# Mutating a nanobody against a TY-Chap domain protein from Nocardia nova

The surface that this nanobody covered lay mostly on the β-strands of its target, the TY-Chap N-terminal domain-containing protein from Nocardia nova, and spilled onto nearby loops. It mixed exposed aromatic and aliphatic side chains with glutamines and acidic groups. Every structure and binding effect described here was predicted by computation, and none was measured.

Target sequence: MDEVVALVRRTLAATTGDGDDVAVLTAGAGFVQWLGYPDAVQIEITHPALAQRKSWWRRSSPPNPLREAKIAALTDLGFTQGPVNYGREISTTELDWDQIAAIIASVLDRVLDVRDADSISIETF

Starting nanobody: QVQLVESGGGLVQPGRSLRLSCAASGYDRSIKYMAWYRQAPGKQRELVASITSGGRTRYADSVKGRFTISRDNGKNTVYLQMNSLKPEDTAVYYCNVGFWGYWGQGTQVTVSS

Residues are numbered sequentially along each chain, without an antibody numbering scheme. In the starting model, the binder's CDR1 lay against target D21, L35 and Y37, and CDR2 against target F125. In CDR3, binder F99 sat among target V22, Q33, W34, L35 and E44, while binder W100 rested on target T80, G87 and R88. The framework covered target P83 and V84. Mutations always refer to the binder, and each mutant was compared with the parent sequence, the best design up to that point.

Mutant 1. F99Y, in CDR3, was predicted to be harmful. The tyrosine kept the packing of the phenylalanine and gained a hydrogen bond to target Q33, but its backbone lost one to target Q42. Binder S30 and W100 also lost their hydrogen bonds to target Y37 and T80. In this setting, fitting the extra hydroxyl may have shifted the binder at a cost greater than the new bond repaid.

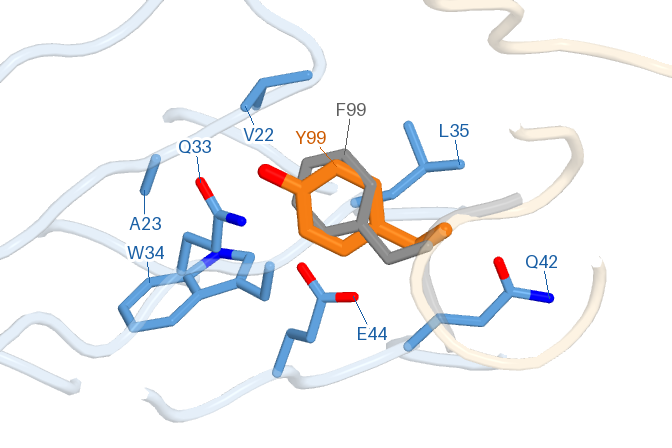
F99Y near target Q33, W34, L35 and E44, with the old side chain in gray, the new one in orange and target residues in blue. Each close-up shows one of several predicted models, with close polar atoms joined by dashes; only those that persist from model to model count as bonds in the text.

Mutant 2. R29H+F99L was predicted to be strongly deleterious. In the parent sequence, R29 of CDR1 lay on target Y37 and formed a salt bridge with target E89. Histidine is shorter and usually uncharged, and leucine lacks the flat ring of F99. The mutant could not be placed reliably, so either change could have been responsible.

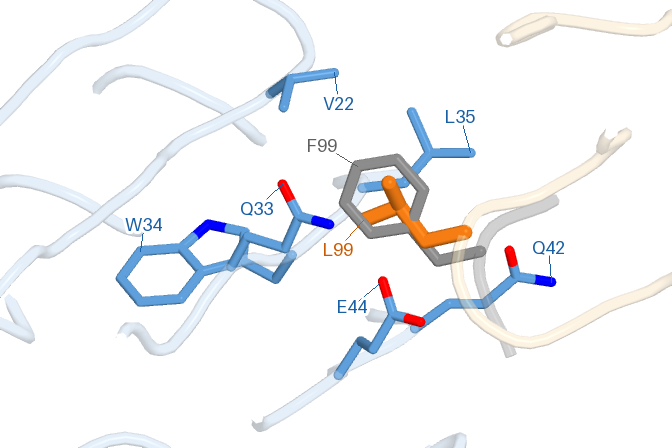
F99L with target V22, Q33, W34, L35 and E44.

Mutant 3. G98V, in CDR3, was predicted to be beneficial. Glycine had only grazed target L35 and Q42, whereas valine packed against both, probably filling space left empty by the absent side chain. Binder W100 gained contact with target Y86, although binder Y27 lost its hydrogen bond to target Q42. G98V was carried forward into the parent sequence.

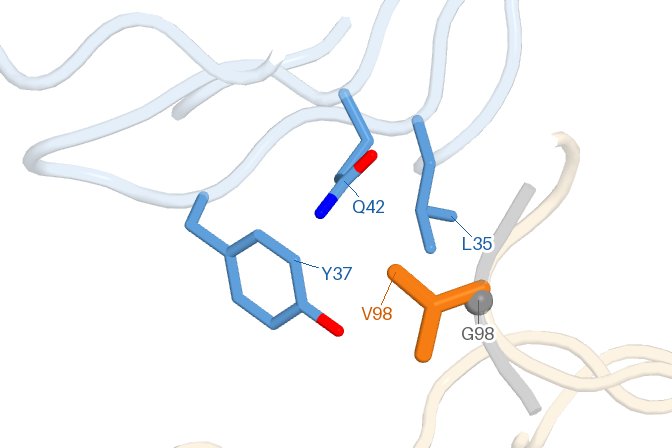
G98V beside target L35, Y37 and Q42.

Mutant 4. T52I+F99E was predicted to be very harmful, and no dependable model of the complex emerged. T52, in CDR2, had rested on target F125. Glutamate at 99 would bring a negative charge into a largely hydrophobic site beside target E44, a plausible source of trouble, though the isoleucine was not tested separately.

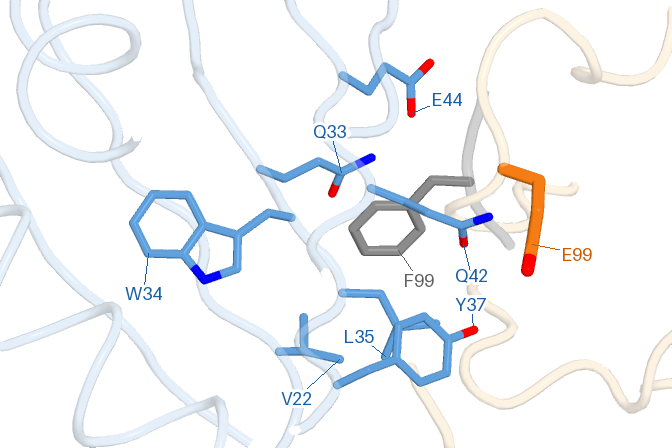
F99E with target W34, L35, Q42 and E44.

Mutant 5. I31L+R56S+F99T was predicted to be highly deleterious. Threonine at 99 hydrogen-bonded to target E44 but no longer reached target V22, Q33, W34 or L35. Serine at 56, in CDR2, gave up the arginine's salt bridge with target E123 and its packing on target F125. Position 31, in CDR1, lost its faint touch on target Y37. Binder W100 traded target T80 for Q42 and I43. The new polar bonds apparently could not make up for the lost packing.

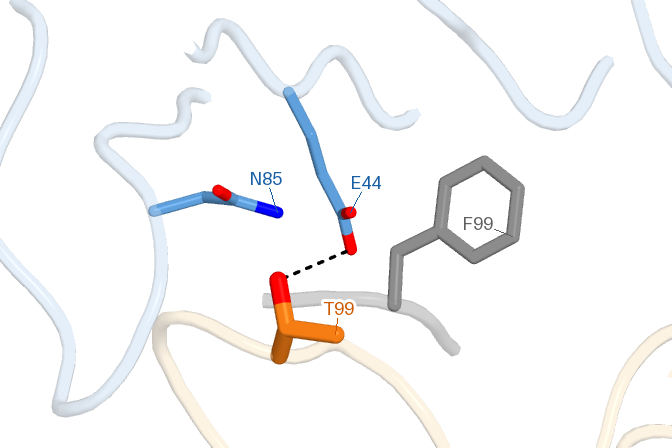
F99T near target E44 and N85, with the old binder laid onto the new pose.

Mutant 6. F99Y, now alongside V98, was predicted to be strongly harmful. The ring still packed on the same target residues, but binder W100 lost both its packing and its backbone-directed hydrogen bond at target T80. This suggested a disturbance passed along the loop, though the contacts hardly explained so large an effect.

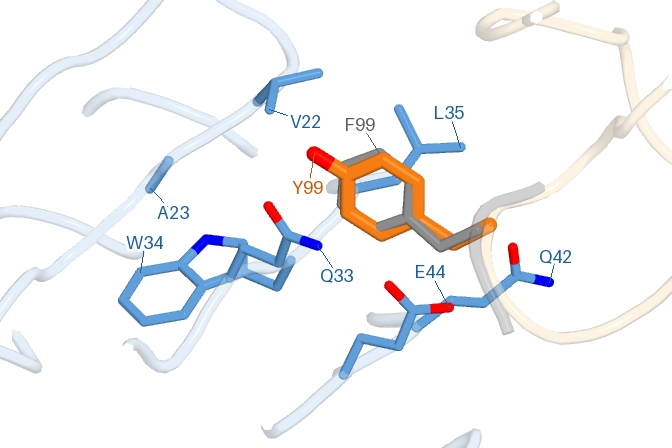
F99Y among target V22, Q33, W34, L35 and E44.

Mutant 7. For V98Y, the predicted effect was severely deleterious. Valine had fitted against target L35 and Q42, and with tyrosine the binder found no convincing position. The space that had accepted a small branched side chain was probably too tight for a rigid aromatic ring.

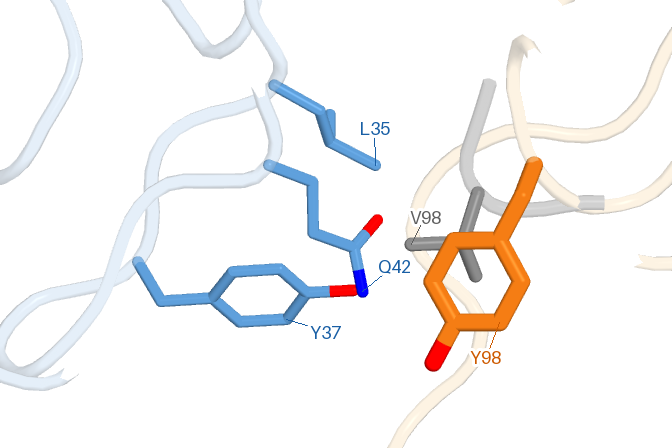
V98Y beside target L35, Y37 and Q42.

Mutant 8. Y33N+T52M+S53Y was predicted to be very harmful. It removed a CDR1 ring that lay on target L35 and enlarged the CDR2 side chains at 52 and 53, which had respectively rested on target F125 and brushed target D21. Lost packing and crowding were both possible causes, but the model was too uncertain to distinguish them.

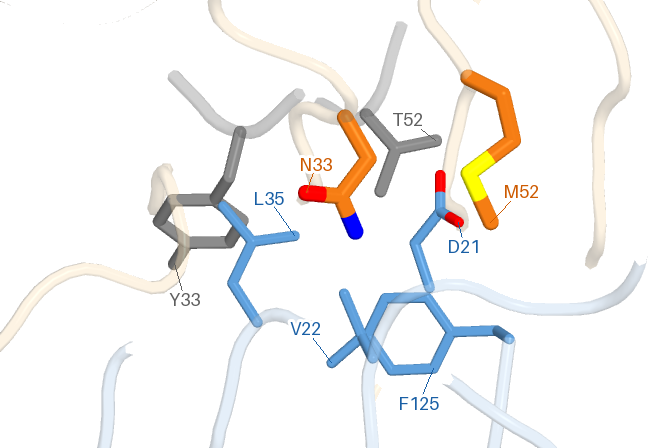
T52M and Y33N with target D21, V22, L35 and F125.

Mutant 9. R56M+G101N was predicted to be helpful. Methionine kept the contact with target F125 without the salt bridge to target E123, and its flexible nonpolar chain may have suited that aromatic surface. Asparagine at 101, in CDR3, only skimmed target Q42, as glycine had. Binder F99 lost target V22, and binder W100 lost target Y86 and its hydrogen bond to target T80. The contacts therefore did not explain the gain, and neither mutation could be credited alone. Both entered the parent sequence.

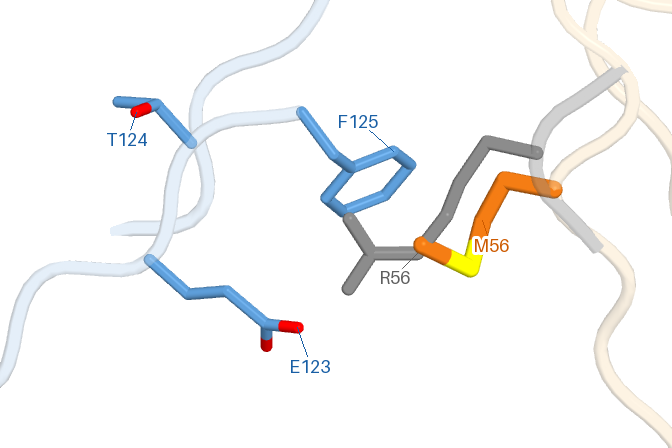
R56M beside target E123, T124 and F125.

Mutant 10. M56S+R58N+W100F was predicted to be highly deleterious. Serine hardly reached target F125, and asparagine at 58, also in CDR2, lost the arginine's packing there and its salt bridge with target E123. Phenylalanine at 100 stayed on target G87 and R88 but lost the tryptophan's packing on target E44 and T80 and its hydrogen bonds to target Q42 and I43. Every replacement was smaller, and the shrunken interface probably accounted for the result.

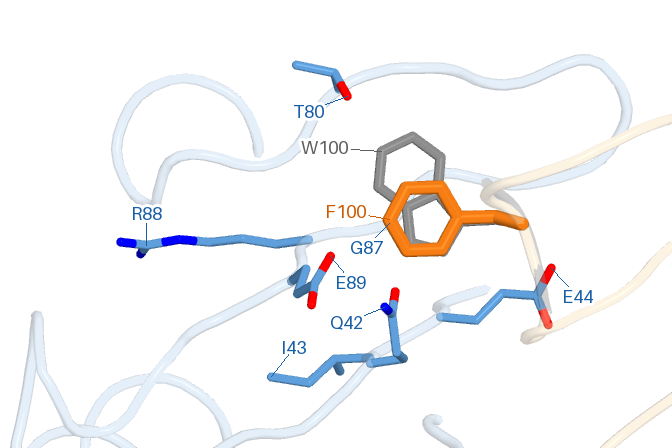
W100F with target Q42, I43, E44, T80, G87 and R88.

Mutant 11. R58Y+N101I was also predicted to be very harmful. Isoleucine packed on target Q42 and E89, but tyrosine kept neither of the arginine's contacts with target E123 and F125. Binder T52, V98 and W100 slipped off target F125, L35 and T80, respectively. Placing a nonpolar group against polar residues may have been poor compensation for these losses.

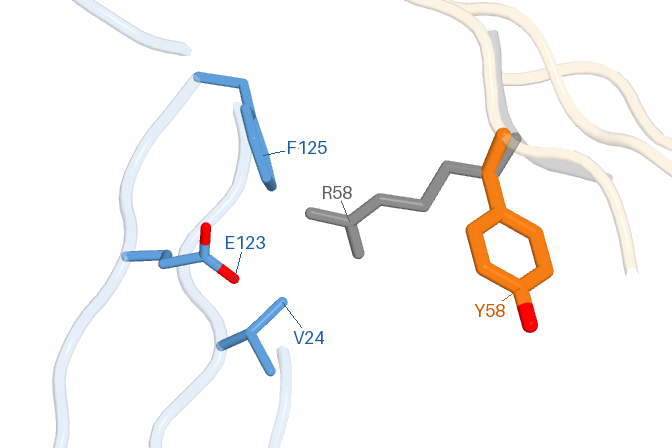
R58Y near target V24, E123 and F125.

Mutant 12. F99Y, in the parent sequence carrying M56, V98 and N101, was predicted to be strongly deleterious. Phenylalanine had packed on target Q33, W34, L35 and E44, while the tyrosine mutant gave no trustworthy binding geometry. The loop as it then stood seemed unable to accommodate the hydroxyl.

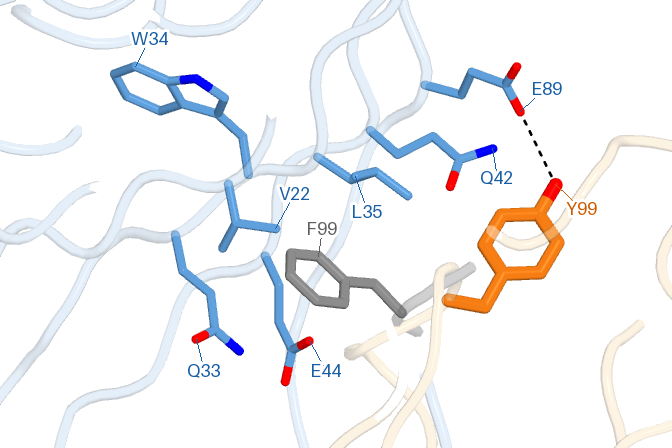
F99Y with target Q33, W34, L35 and E44.

Mutant 13. Y27E+R29Q+Y102T was predicted to be severely harmful and left the binder's placement unresolved. Y27 in CDR1 and Y102 in CDR3 had made only glancing contacts, including with target Q42 and E89. R29, however, had packed on target Y37 and A40 and formed salt bridges with target D39 and E89. Removing its positive charge while adding a negative one nearby was probably a poor match for this acidic patch.

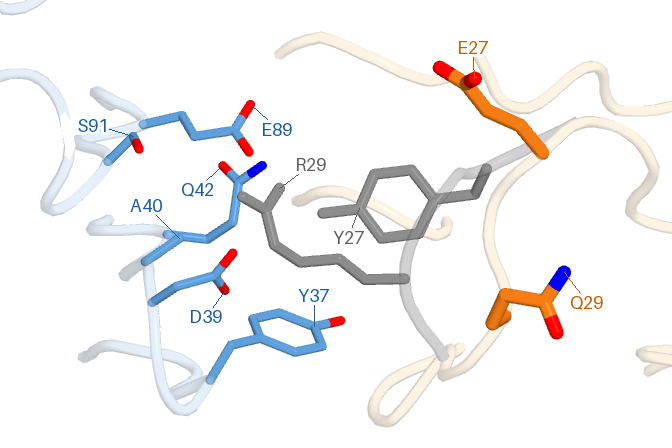
R29Q and Y27E near target Y37, D39, Q42 and E89, with the mutant laid onto the earlier design's pose.

Mutant 14. R29N+F99I was predicted to be highly deleterious, again without a reliable complex. Asparagine could not form salt bridges with target D39 and E89. Isoleucine kept position 99 hydrophobic, but its branched shape may have fitted poorly where the ring had met target W34 and L35. The two effects could not be separated.

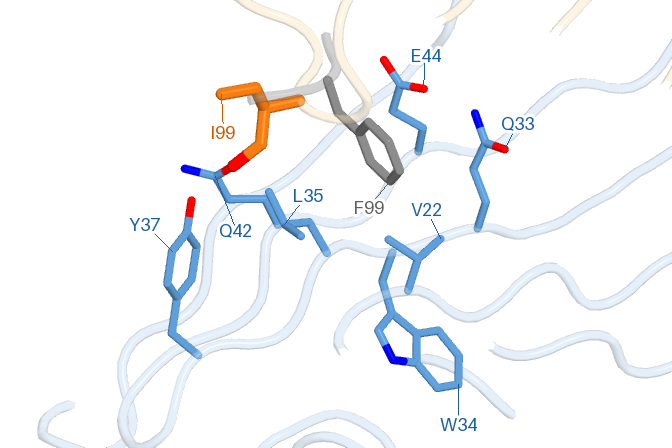
F99I with target Q33, W34, L35 and E44.

Mutant 15. Y27H+K32L+M56V was predicted to be very harmful, and its binding mode remained uncertain. K32, in CDR1, had lain along target L35 and Y37, formed a salt bridge with target D21 and hydrogen-bonded to the backbone of target G36. Leucine could make neither polar bond. Shortening the side chain on target F125 and replacing the lightly engaged Y27 may also have contributed.

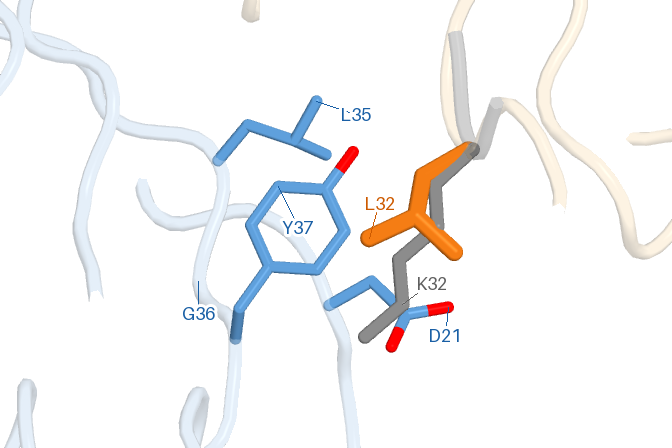
K32L near target D21, L35, G36 and Y37, with the mutant laid onto the earlier design's pose.

Mutant 16. R29F alone was predicted to be strongly deleterious. The binder adopted a different pose, in which phenylalanine made no consistent contact with the target. A ring could in principle pack on target Y37, but it could not pair with target D39 or E89. This single mutation suggested that the arginine's charge and reach helped hold the binder in place.

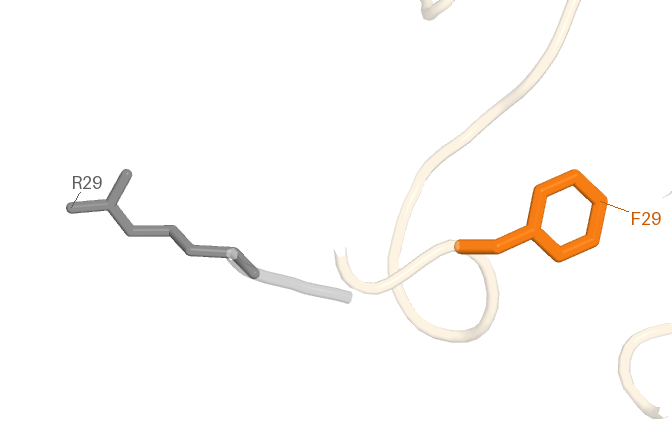
R29F with the old binder laid onto the new pose, where no target residue is close enough to be drawn.

Mutant 17. Enlarging two CDR1 side chains with Y27W+I31F was predicted to be very harmful. Tryptophan packed on target Y37, while phenylalanine only brushed it, as isoleucine had. Meanwhile, binder V98 lost target L35 and binder W100 lost target T80. The added bulk may have nudged CDR3 out of its seat.

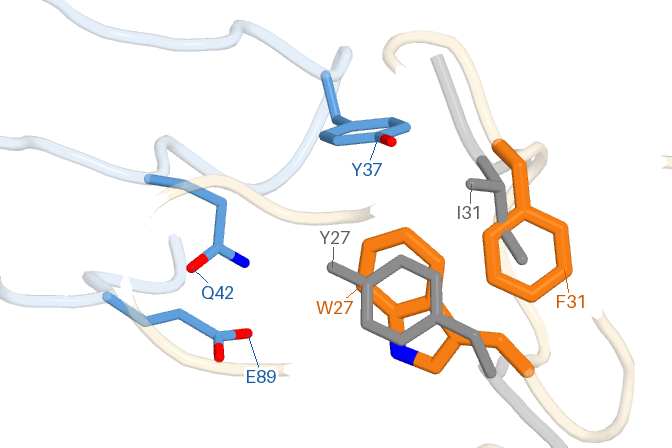
Y27W and I31F near target Y37, Q42 and E89.

Mutant 18. V98Q+F99Y+N101K was predicted to be beneficial. Glutamine kept the packing on target L35 and added hydrogen bonds to target Y37 and Q42, while tyrosine preserved the ring's contacts. Lysine formed a salt bridge with target E89, which binder R29 relinquished. Binder W100 gained target Y86 and E89, although binder T52 and R58 left target F125. F99Y had been predicted to be harmful whenever tested alone, so its new neighbours may have made it tolerable, with no evidence that it helped. All three mutations passed into the parent sequence.

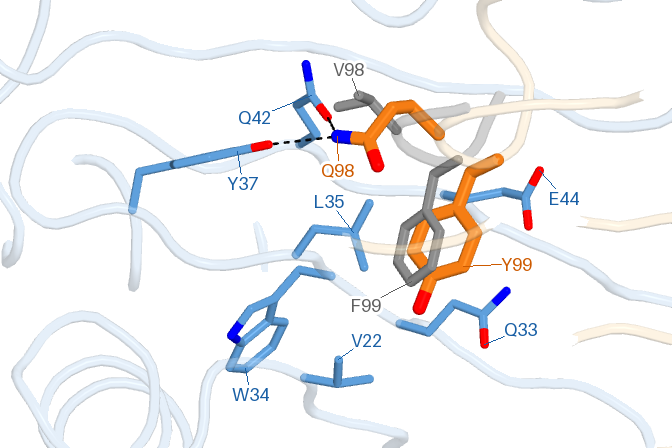
F99Y and V98Q among target Q33, W34, L35, Y37, Q42 and E44.

Mutant 19. W100S was predicted to be severely deleterious. Serine retained the backbone hydrogen bond to target E44 but lost the tryptophan's packing across target Q42, Y86, G87, R88 and E89. Binder Y27 and Q98 also lost their hydrogen bonds to target Q42. Binder R29 regained its salt bridge with target E89 and binder K101 packed on target Q42, but these apparently could not replace the broad indole ring.

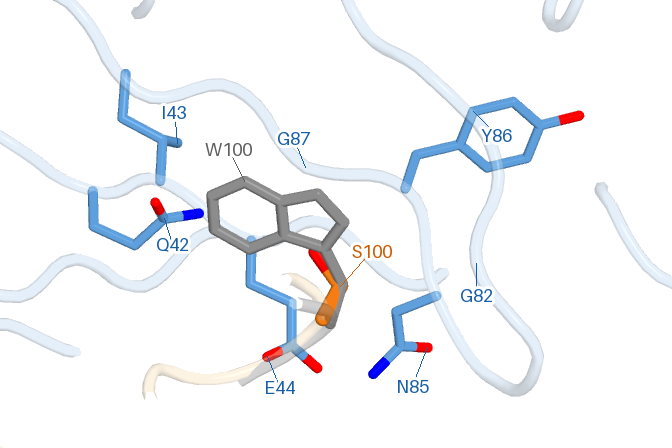
W100S with target Q42, E44, Y86 and G87.

The best design overall was mutant 18, which differed from the start by R56M+G98Q+F99Y+G101K. It was predicted to be a large improvement on the starting nanobody, and its interface was modelled with confidence.

Final nanobody: QVQLVESGGGLVQPGRSLRLSCAASGYDRSIKYMAWYRQAPGKQRELVASITSGGMTRYADSVKGRFTISRDNGKNTVYLQMNSLKPEDTAVYYCNVQYWKYWGQGTQVTVSS

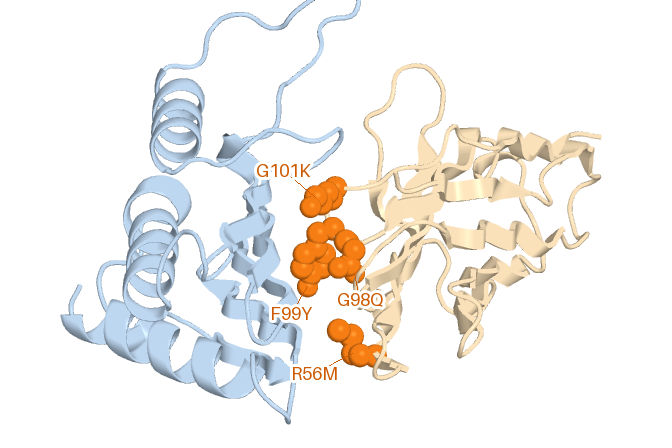
The whole final complex, with the target in pale blue, the binder in pale orange and the side chains that differ from the start as orange spheres.

For this target, the predictions favored a CDR3 built around two aromatic residues: a ring at 99 against target Q33, W34, L35 and E44, and tryptophan at 100 across target Q42 and Y86 to E89. Phenylalanine served at 99, and tyrosine did so only in the company of Q98 and K101. Position 98 suited a modest side chain that reached target L35, either valine or a glutamine that also hydrogen-bonded to target Y37 and Q42.

Around this core, the favored designs met the target's acids with long, positively charged binder side chains: R29 at target D39, K32 at target D21 and, in the final design, K101 at target E89. They also kept binder Y33 on target L35, a long side chain such as methionine at 56 on target F125, and framework Y37, R45 and W103 over the target's P83–V84 loop.

The predictions argued most directly against a bulky ring at 98, a small residue at 100 and replacing the arginine at 29 with a nonpolar ring. Non-aromatic residues at 99, loss of K32 or R58, and extra bulk at 27 and 31 also fared badly, though only in combinations that left their individual effects uncertain.